A helical surface rich in alanine, valine and leucine poses a chemical problem: it offers much nonpolar area to bury, but few polar groups to fix a partner in place. Our example is a type VII secretion target from Micromonosporaceae, whose site also includes some aromatic and charged residues. The binder is a 64-residue minibinder that lays two helices against it. All structures and outcomes here come from prediction, and none has been measured.

Target sequence: MDTDALRTAAAVASEAAGEAAGAARLVDRAVYRSGPTPWGDDPGLGQSFETVFAEPRHALIQAMEKLPEVLRDMADKLQQASQAFVDTEQDAVTVARSLAPRLPLDRM

Starting binder sequence: DIIEILKKVIKRLKKAIKFLKEFIKKRKEKNPDPDDEDLKELEKPLKILKKALKKVQKILKIIQ

Every substitution is in the binder. Each mutant is compared with the baseline, the best design up to that point.

## Mutant 1: positions 9, 16 and 23

The first helix receives threonine in place of Val9, threonine in place of Ala16 and tyrosine in place of Phe23. Val9 touches target Val70, Leu71 and Met74; Ala16 touches target Leu67; and Phe23 lies among target Val31, Phe53, Arg57 and Leu60.

The mutant is predicted to bind better and becomes the baseline. Thr9 and Tyr23 keep their predecessors' partners, while Thr16 also reaches target Ala63 and Met64. Fuller packing there may help, but the credit cannot be divided among the substitutions.

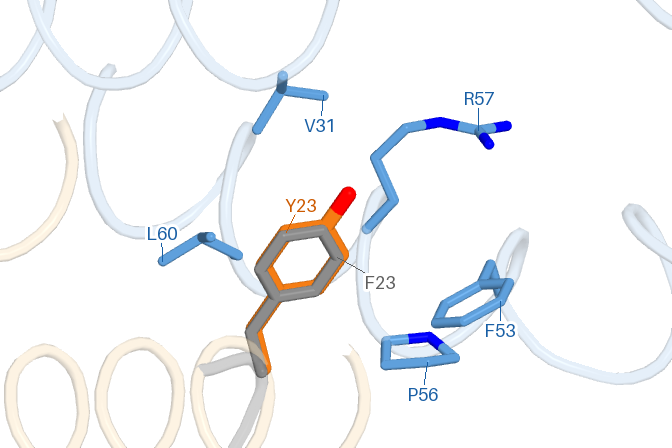
Tyrosine in place of Phe23 near target Val31, Phe53, Arg57 and Leu60, with the old side chain gray, the new one orange and target residues blue. The close-ups each come from a single predicted structure, whose polar contacts are dashed; some don't hold up in repeat predictions, and the text doesn't count them.

## Mutant 2: positions 38, 41 and 55

The second helix takes tryptophan in place of Asp38, leucine in place of Glu41 and isoleucine in place of Lys55. Both acids form salt bridges with target Arg33, and Asp38 also touches target Ala30. Lys55 pairs with target Glu15 and Glu19 and rests against Val12.

These changes are predicted to destabilize the complex greatly. The binder cannot be placed reliably, so its new contacts are unknown. Losing charge pairs at both ends of the helix is a plausible cause.

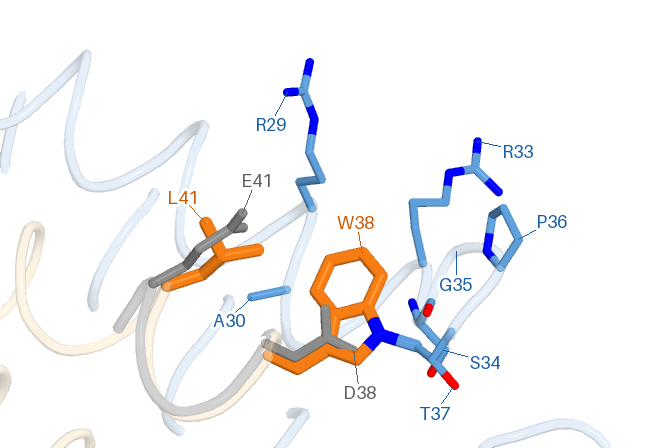
Tryptophan in place of Asp38 and leucine in place of Glu41, near target Arg29, Ala30 and Arg33.

## Mutant 3: position 55

Here tyrosine in place of Lys55 stands alone, replacing the partner of target Val12, Glu15 and Glu19.

Predicted binding is far worse. Tyrosine still touches Val12, but both salt bridges are gone. A neutral ring cannot balance the carboxylates, which suggests that lysine's charge is what matters.

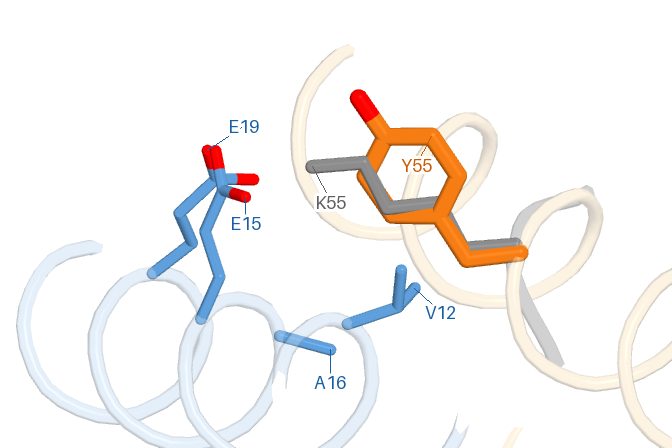
Tyrosine in place of Lys55, beside target Val12, Glu15 and Glu19.

## Mutant 4: position 23

Methionine in place of Tyr23 replaces the ring that sits among target Val31, Phe53, Arg57 and Leu60.

This is predicted to be deleterious. Methionine keeps Arg57 and Leu60 but misses Val31 and Phe53, and binder Lys26 also loses Phe53. A slender, flexible chain probably fills this space less well than a broad ring.

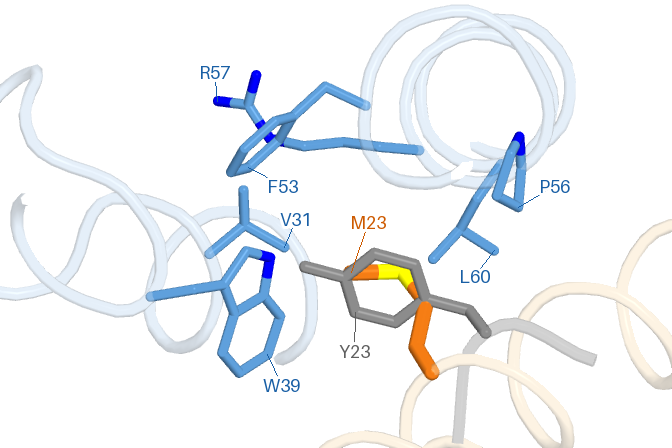
Methionine in place of Tyr23, with target Val31, Phe53, Arg57 and Leu60.

## Mutant 5: position 41

Next comes isoleucine in place of Glu41, an acid paired with target Arg33.

The substitution is predicted to destabilize the complex. Isoleucine touches target Ala30, but that small nonpolar contact apparently does not repay the lost salt bridge.

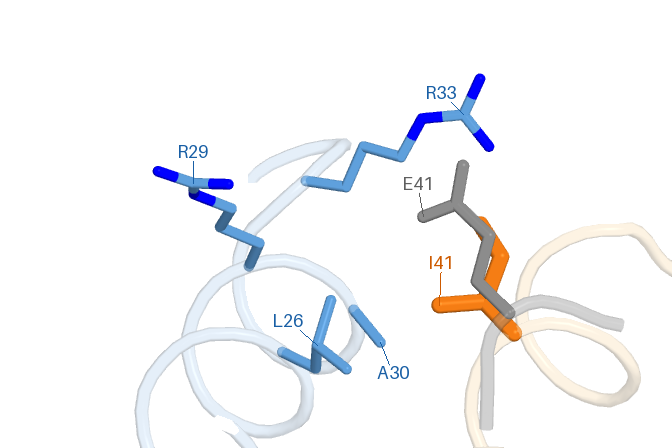
Isoleucine in place of Glu41, near target Arg29, Ala30 and Arg33.

## Mutant 6: position 30

This mutant has valine in place of Lys30, a first-helix residue that leans on target Phe53.

The change is predicted to be beneficial, and it is carried into the new baseline. Valine touches both Phe49 and Phe53 of the target. Nearby, binder Lys26 gains target Val52, and binder Arg27 gains target Trp39. This aromatic patch likely prefers a compact nonpolar group to a long, charged one.

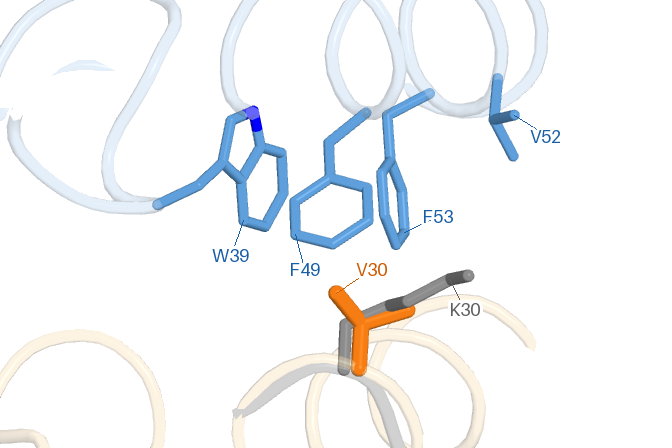
Valine in place of Lys30, with target Trp39, Phe49, Val52 and Phe53.

## Mutant 7: positions 12, 41 and 48

The substitutions are leucine in place of Arg12, proline in place of Glu41 and valine in place of Ile48. Arg12 runs along target Lys66, Leu67 and Val70. In this baseline Glu41 pairs with both Arg29 and Arg33 of the target, and Ile48 touches target Glu19 and Ala23.

The mutant is predicted to bind worse. Leu12 and Val48 retain the old contacts, whereas Pro41 only grazes target Ala30. The missing salt bridges are the likeliest cause, although the proline is not tested alone.

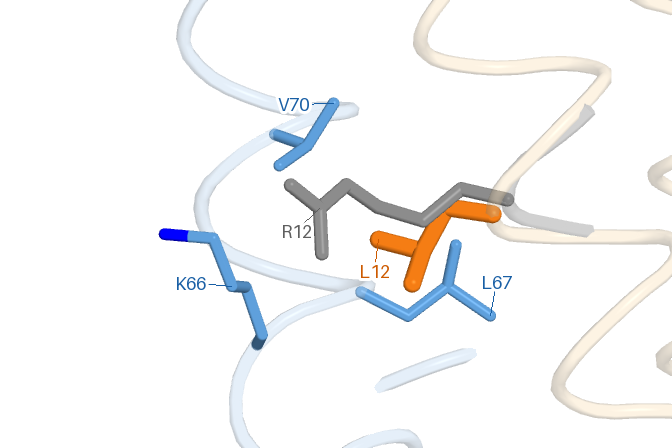
Leucine in place of Arg12, beside target Lys66, Leu67 and Val70.

## Mutant 8: position 49

Alanine in place of Leu49 shortens a second-helix side chain that touches target Met64.

The predicted effect is deleterious. Alanine makes no consistent contact with the target, and binder Thr9, Arg12 and Thr16 lose target Leu71, Leu67 and Met64, respectively. Leucine may therefore help seat the other helix too.

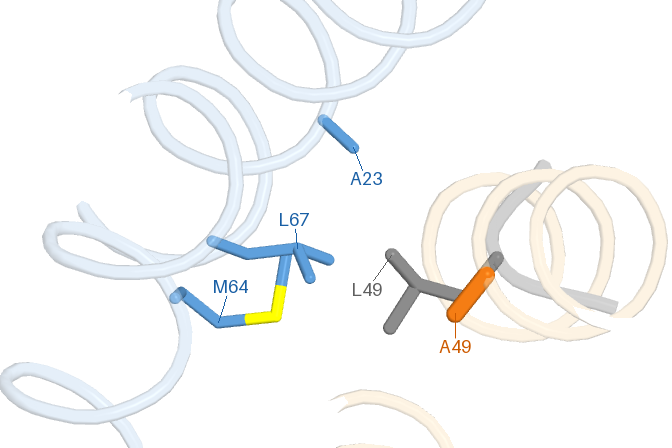
Alanine in place of Leu49, with target Ala23, Met64 and Leu67.

## Mutant 9: positions 20, 42 and 44

Now we have tyrosine in place of Leu20, methionine in place of Leu42 and methionine in place of Lys44. On the target, Leu20 touches Val27 and Leu60, Leu42 touches Val27 and Ala30, and Lys44 touches Leu26.

Together they are predicted to be neutral, so the baseline stays. Tyr20 keeps the same partners, while both methionines make only faint contact. Binder Phe19 and Tyr23 gain target Pro56 as other contacts fade, so gains and losses may cancel.

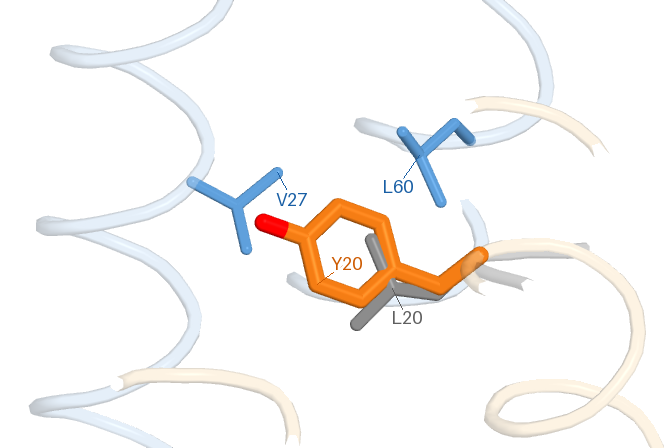
Tyrosine in place of Leu20, next to target Val27 and Leu60.

## Mutant 10: positions 44, 45 and 59

This mutant combines valine in place of Lys44, isoleucine in place of Pro45 and tyrosine in place of Ile59. Lys44 touches target Leu26; Pro45 sits against target Ala23, Leu26 and Val27; and Ile59 covers target Ala9, Val12 and Ala13.

It is predicted to bind far worse. Val44 has no lasting target contact, Ile45 keeps proline's partners, and Tyr59 loses Ala13. A new hydrogen bond from binder Arg27 to the backbone of target Ala30 does not compensate. Larger residues at 45 and 59 may hold the helix away from this alanine-rich face, but no single cause is isolated.

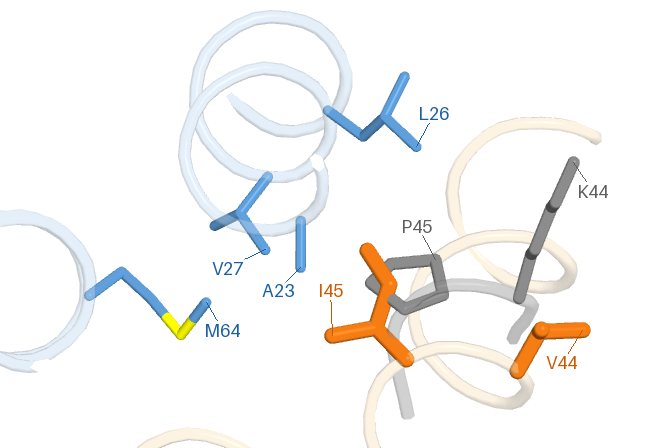
Isoleucine in place of Pro45 and valine in place of Lys44, near target Ala23, Leu26 and Val27.

## Mutant 11: positions 20, 49 and 55

Consider isoleucine in place of Leu20, phenylalanine in place of Leu49 and methionine in place of Lys55. Leu20 meets target Val27 and Leu60, Leu49 meets target Met64, and Lys55 meets target Val12, Glu15 and Glu19.

A large destabilization is predicted. Phe49 spreads across target Ala20, Ala23, Met64 and Leu67, but Ile20 only brushes its partners. Met55 touches target Val12 and Ala16 without forming salt bridges. As in mutant 3, losing that charge could explain much of the decline.

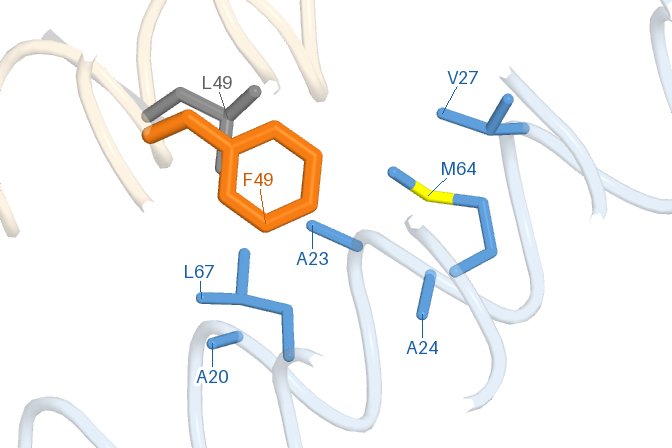
Phenylalanine in place of Leu49, among target Ala20, Ala23, Met64 and Leu67.

## Mutant 12: position 12

Glutamine in place of Arg12 alters the side chain lying along target Lys66, Leu67 and Val70.

Predicted binding is about the same, and arginine is retained. Glutamine keeps only Leu67, so arginine's charge and extra reach seem to contribute little here.

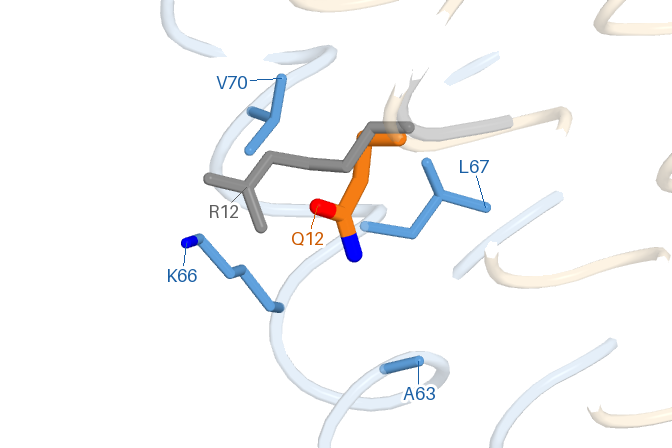
Glutamine in place of Arg12, with target Lys66, Leu67 and Val70.

## Mutant 13: position 16

Isoleucine in place of Thr16 changes the residue facing target Ala63, Met64 and Leu67.

This is predicted to be strongly deleterious. Isoleucine has the same partners, but binder Thr9 loses target Leu71, and binder Arg12 loses target Lys66 and Leu67. The position, which accommodates alanine and threonine, may be too tight for isoleucine. Loss of the hydroxyl could also matter.

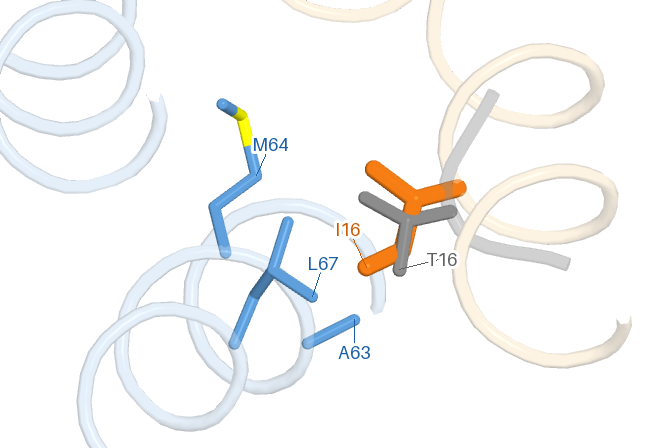
Isoleucine in place of Thr16, facing target Ala63, Met64 and Leu67.

## Mutant 14: position 23

Aspartate in place of Tyr23 puts an acid where the ring touches target Val31, Phe53, Arg57 and Leu60.

The mutant is predicted to bind much worse. Aspartate forms a salt bridge with Arg57 and still touches Phe53 and Leu60, but loses Val31. Binder Arg27 leaves target Trp39 and Phe53 and approaches the like charge of Arg57. The new ion pair probably cannot offset removing the ring and placing a charge among nonpolar groups.

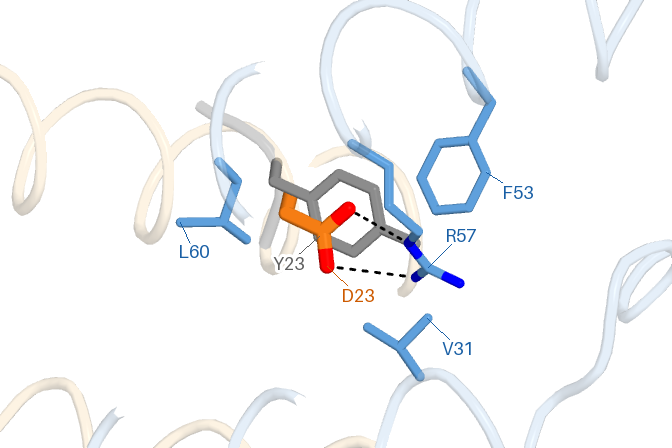
Aspartate in place of Tyr23, with target Val31, Phe53, Arg57 and Leu60.

## Mutant 15: position 26

Here the substitution is glutamine in place of Lys26, which touches target Val52 and Phe53.

It is predicted to be neutral and is not adopted. Glutamine keeps Phe53 and trades Val52 for target Pro56. These partners are uncharged, so lysine's charge is probably dispensable.

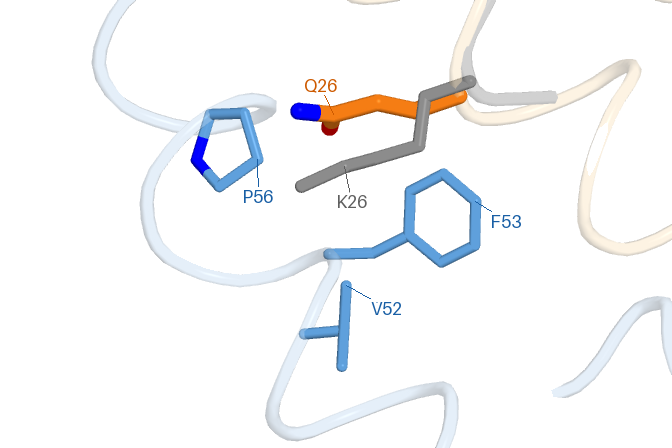
Glutamine in place of Lys26, near target Val52, Phe53 and Pro56.

## Mutant 16: positions 2, 26 and 30

The first helix takes alanine in place of Ile2, arginine in place of Lys26 and alanine in place of Val30. On the target, Ile2 touches Lys77 and Leu78, Lys26 touches Val52 and Phe53, and Val30 touches Phe49 and Phe53.

The set is predicted to destabilize the complex severely. Ala2 scarcely reaches Leu78, while Ala30 still meets both phenylalanines. Arg26 hydrogen-bonds to the backbone of Val52 and touches target Phe53 and Pro56. Reduced nonpolar burial at both ends of the helix may be responsible, though the effects cannot be separated.

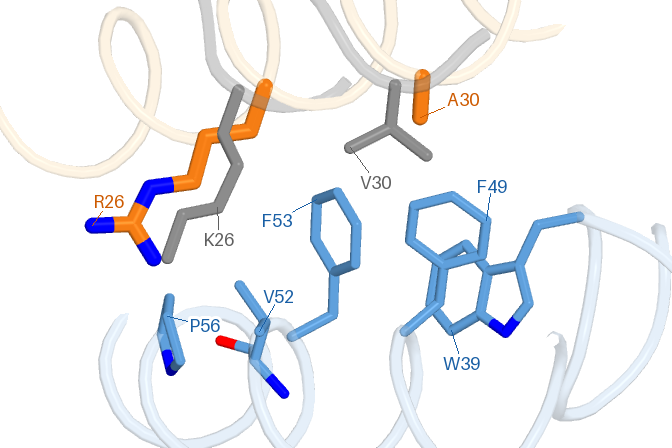
Arginine in place of Lys26 and alanine in place of Val30, with target Phe49, Val52, Phe53 and Pro56.

## Mutant 17: position 41

Tryptophan in place of Glu41 replaces the acid paired with target Arg29 and Arg33.

Worse binding is predicted. The ring finds target Leu26, but the salt bridges disappear. As with isoleucine, nonpolar contact seems a poor exchange for charge at this position.

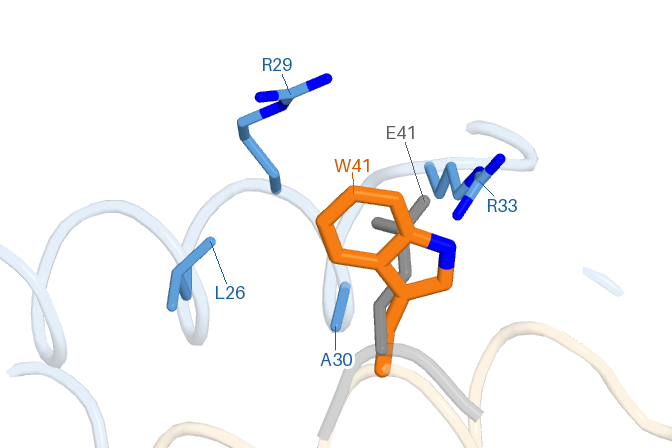
Tryptophan in place of Glu41, near target Leu26, Arg29 and Arg33.

## Mutant 18: positions 41, 48 and 62

This mutant carries aspartate in place of Glu41, methionine in place of Ile48 and glutamate in place of Ile62. Glu41 pairs with target Arg29 and Arg33, Ile48 touches target Glu19 and Ala23, and Ile62 just skims target Ala5.

The combination is predicted to be neutral, leaving the baseline unchanged. Asp41 preserves the salt bridge to Arg33, Met48 adds target Gly22, and Glu62 makes no persistent contact. This fits the idea that either acid can serve at position 41.

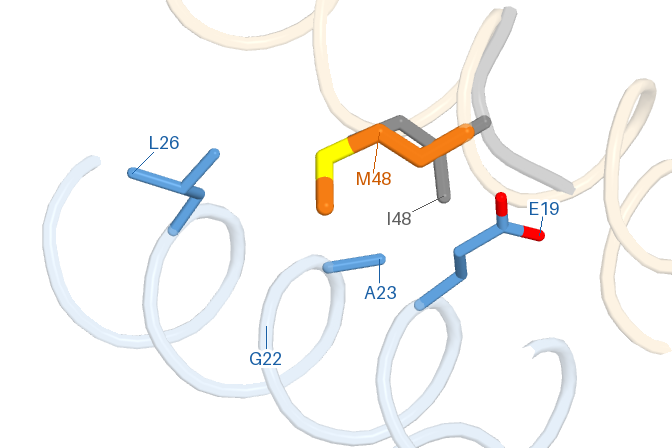
Methionine in place of Ile48, beside target Glu19, Gly22 and Ala23.

## What the target asks of a binder

The best design overall is mutant 6, which differs from the start by Thr9, Thr16, Tyr23 and Val30. It is predicted to bind better than the starting design, and its interface is modelled with confidence.

Final binder sequence: DIIEILKKTIKRLKKTIKFLKEYIKKRKEVNPDPDDEDLKELEKPLKILKKALKKVQKILKIIQ

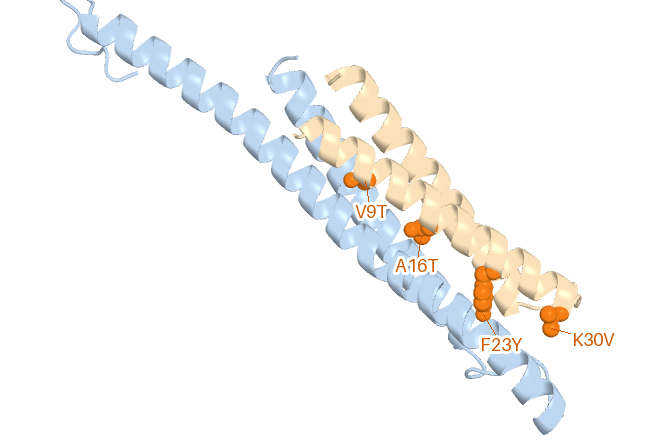
The whole final complex, with the target pale blue, the binder pale orange and the side chains that differ from the start as orange spheres.

The predictions favor a nonpolar core with side chains sized to their sites. The binder does best with an aromatic ring at 23, among target Val31, Phe53, Arg57 and Leu60, and a compact nonpolar residue such as valine at 30, against target Phe49 and Phe53. Position 16 favors something small, such as threonine, and position 49 favors leucine over alanine against target Met64. Binder Ile2, Pro45 and Ile59 seem worth keeping, although they were changed only in combinations.

Beside this core, the predictions favor complementary charges: lysine at binder position 55 for target Glu15 and Glu19, and an acid at 41 for target Arg33, accompanied by Asp38. Binder positions 12 and 26 are more forgiving, each accepting glutamine. The changes to avoid are trading those salt bridges for hydrophobic contacts, enlarging position 16 to isoleucine, trimming position 49 to alanine, and giving up the ring at 23, even for a new salt bridge.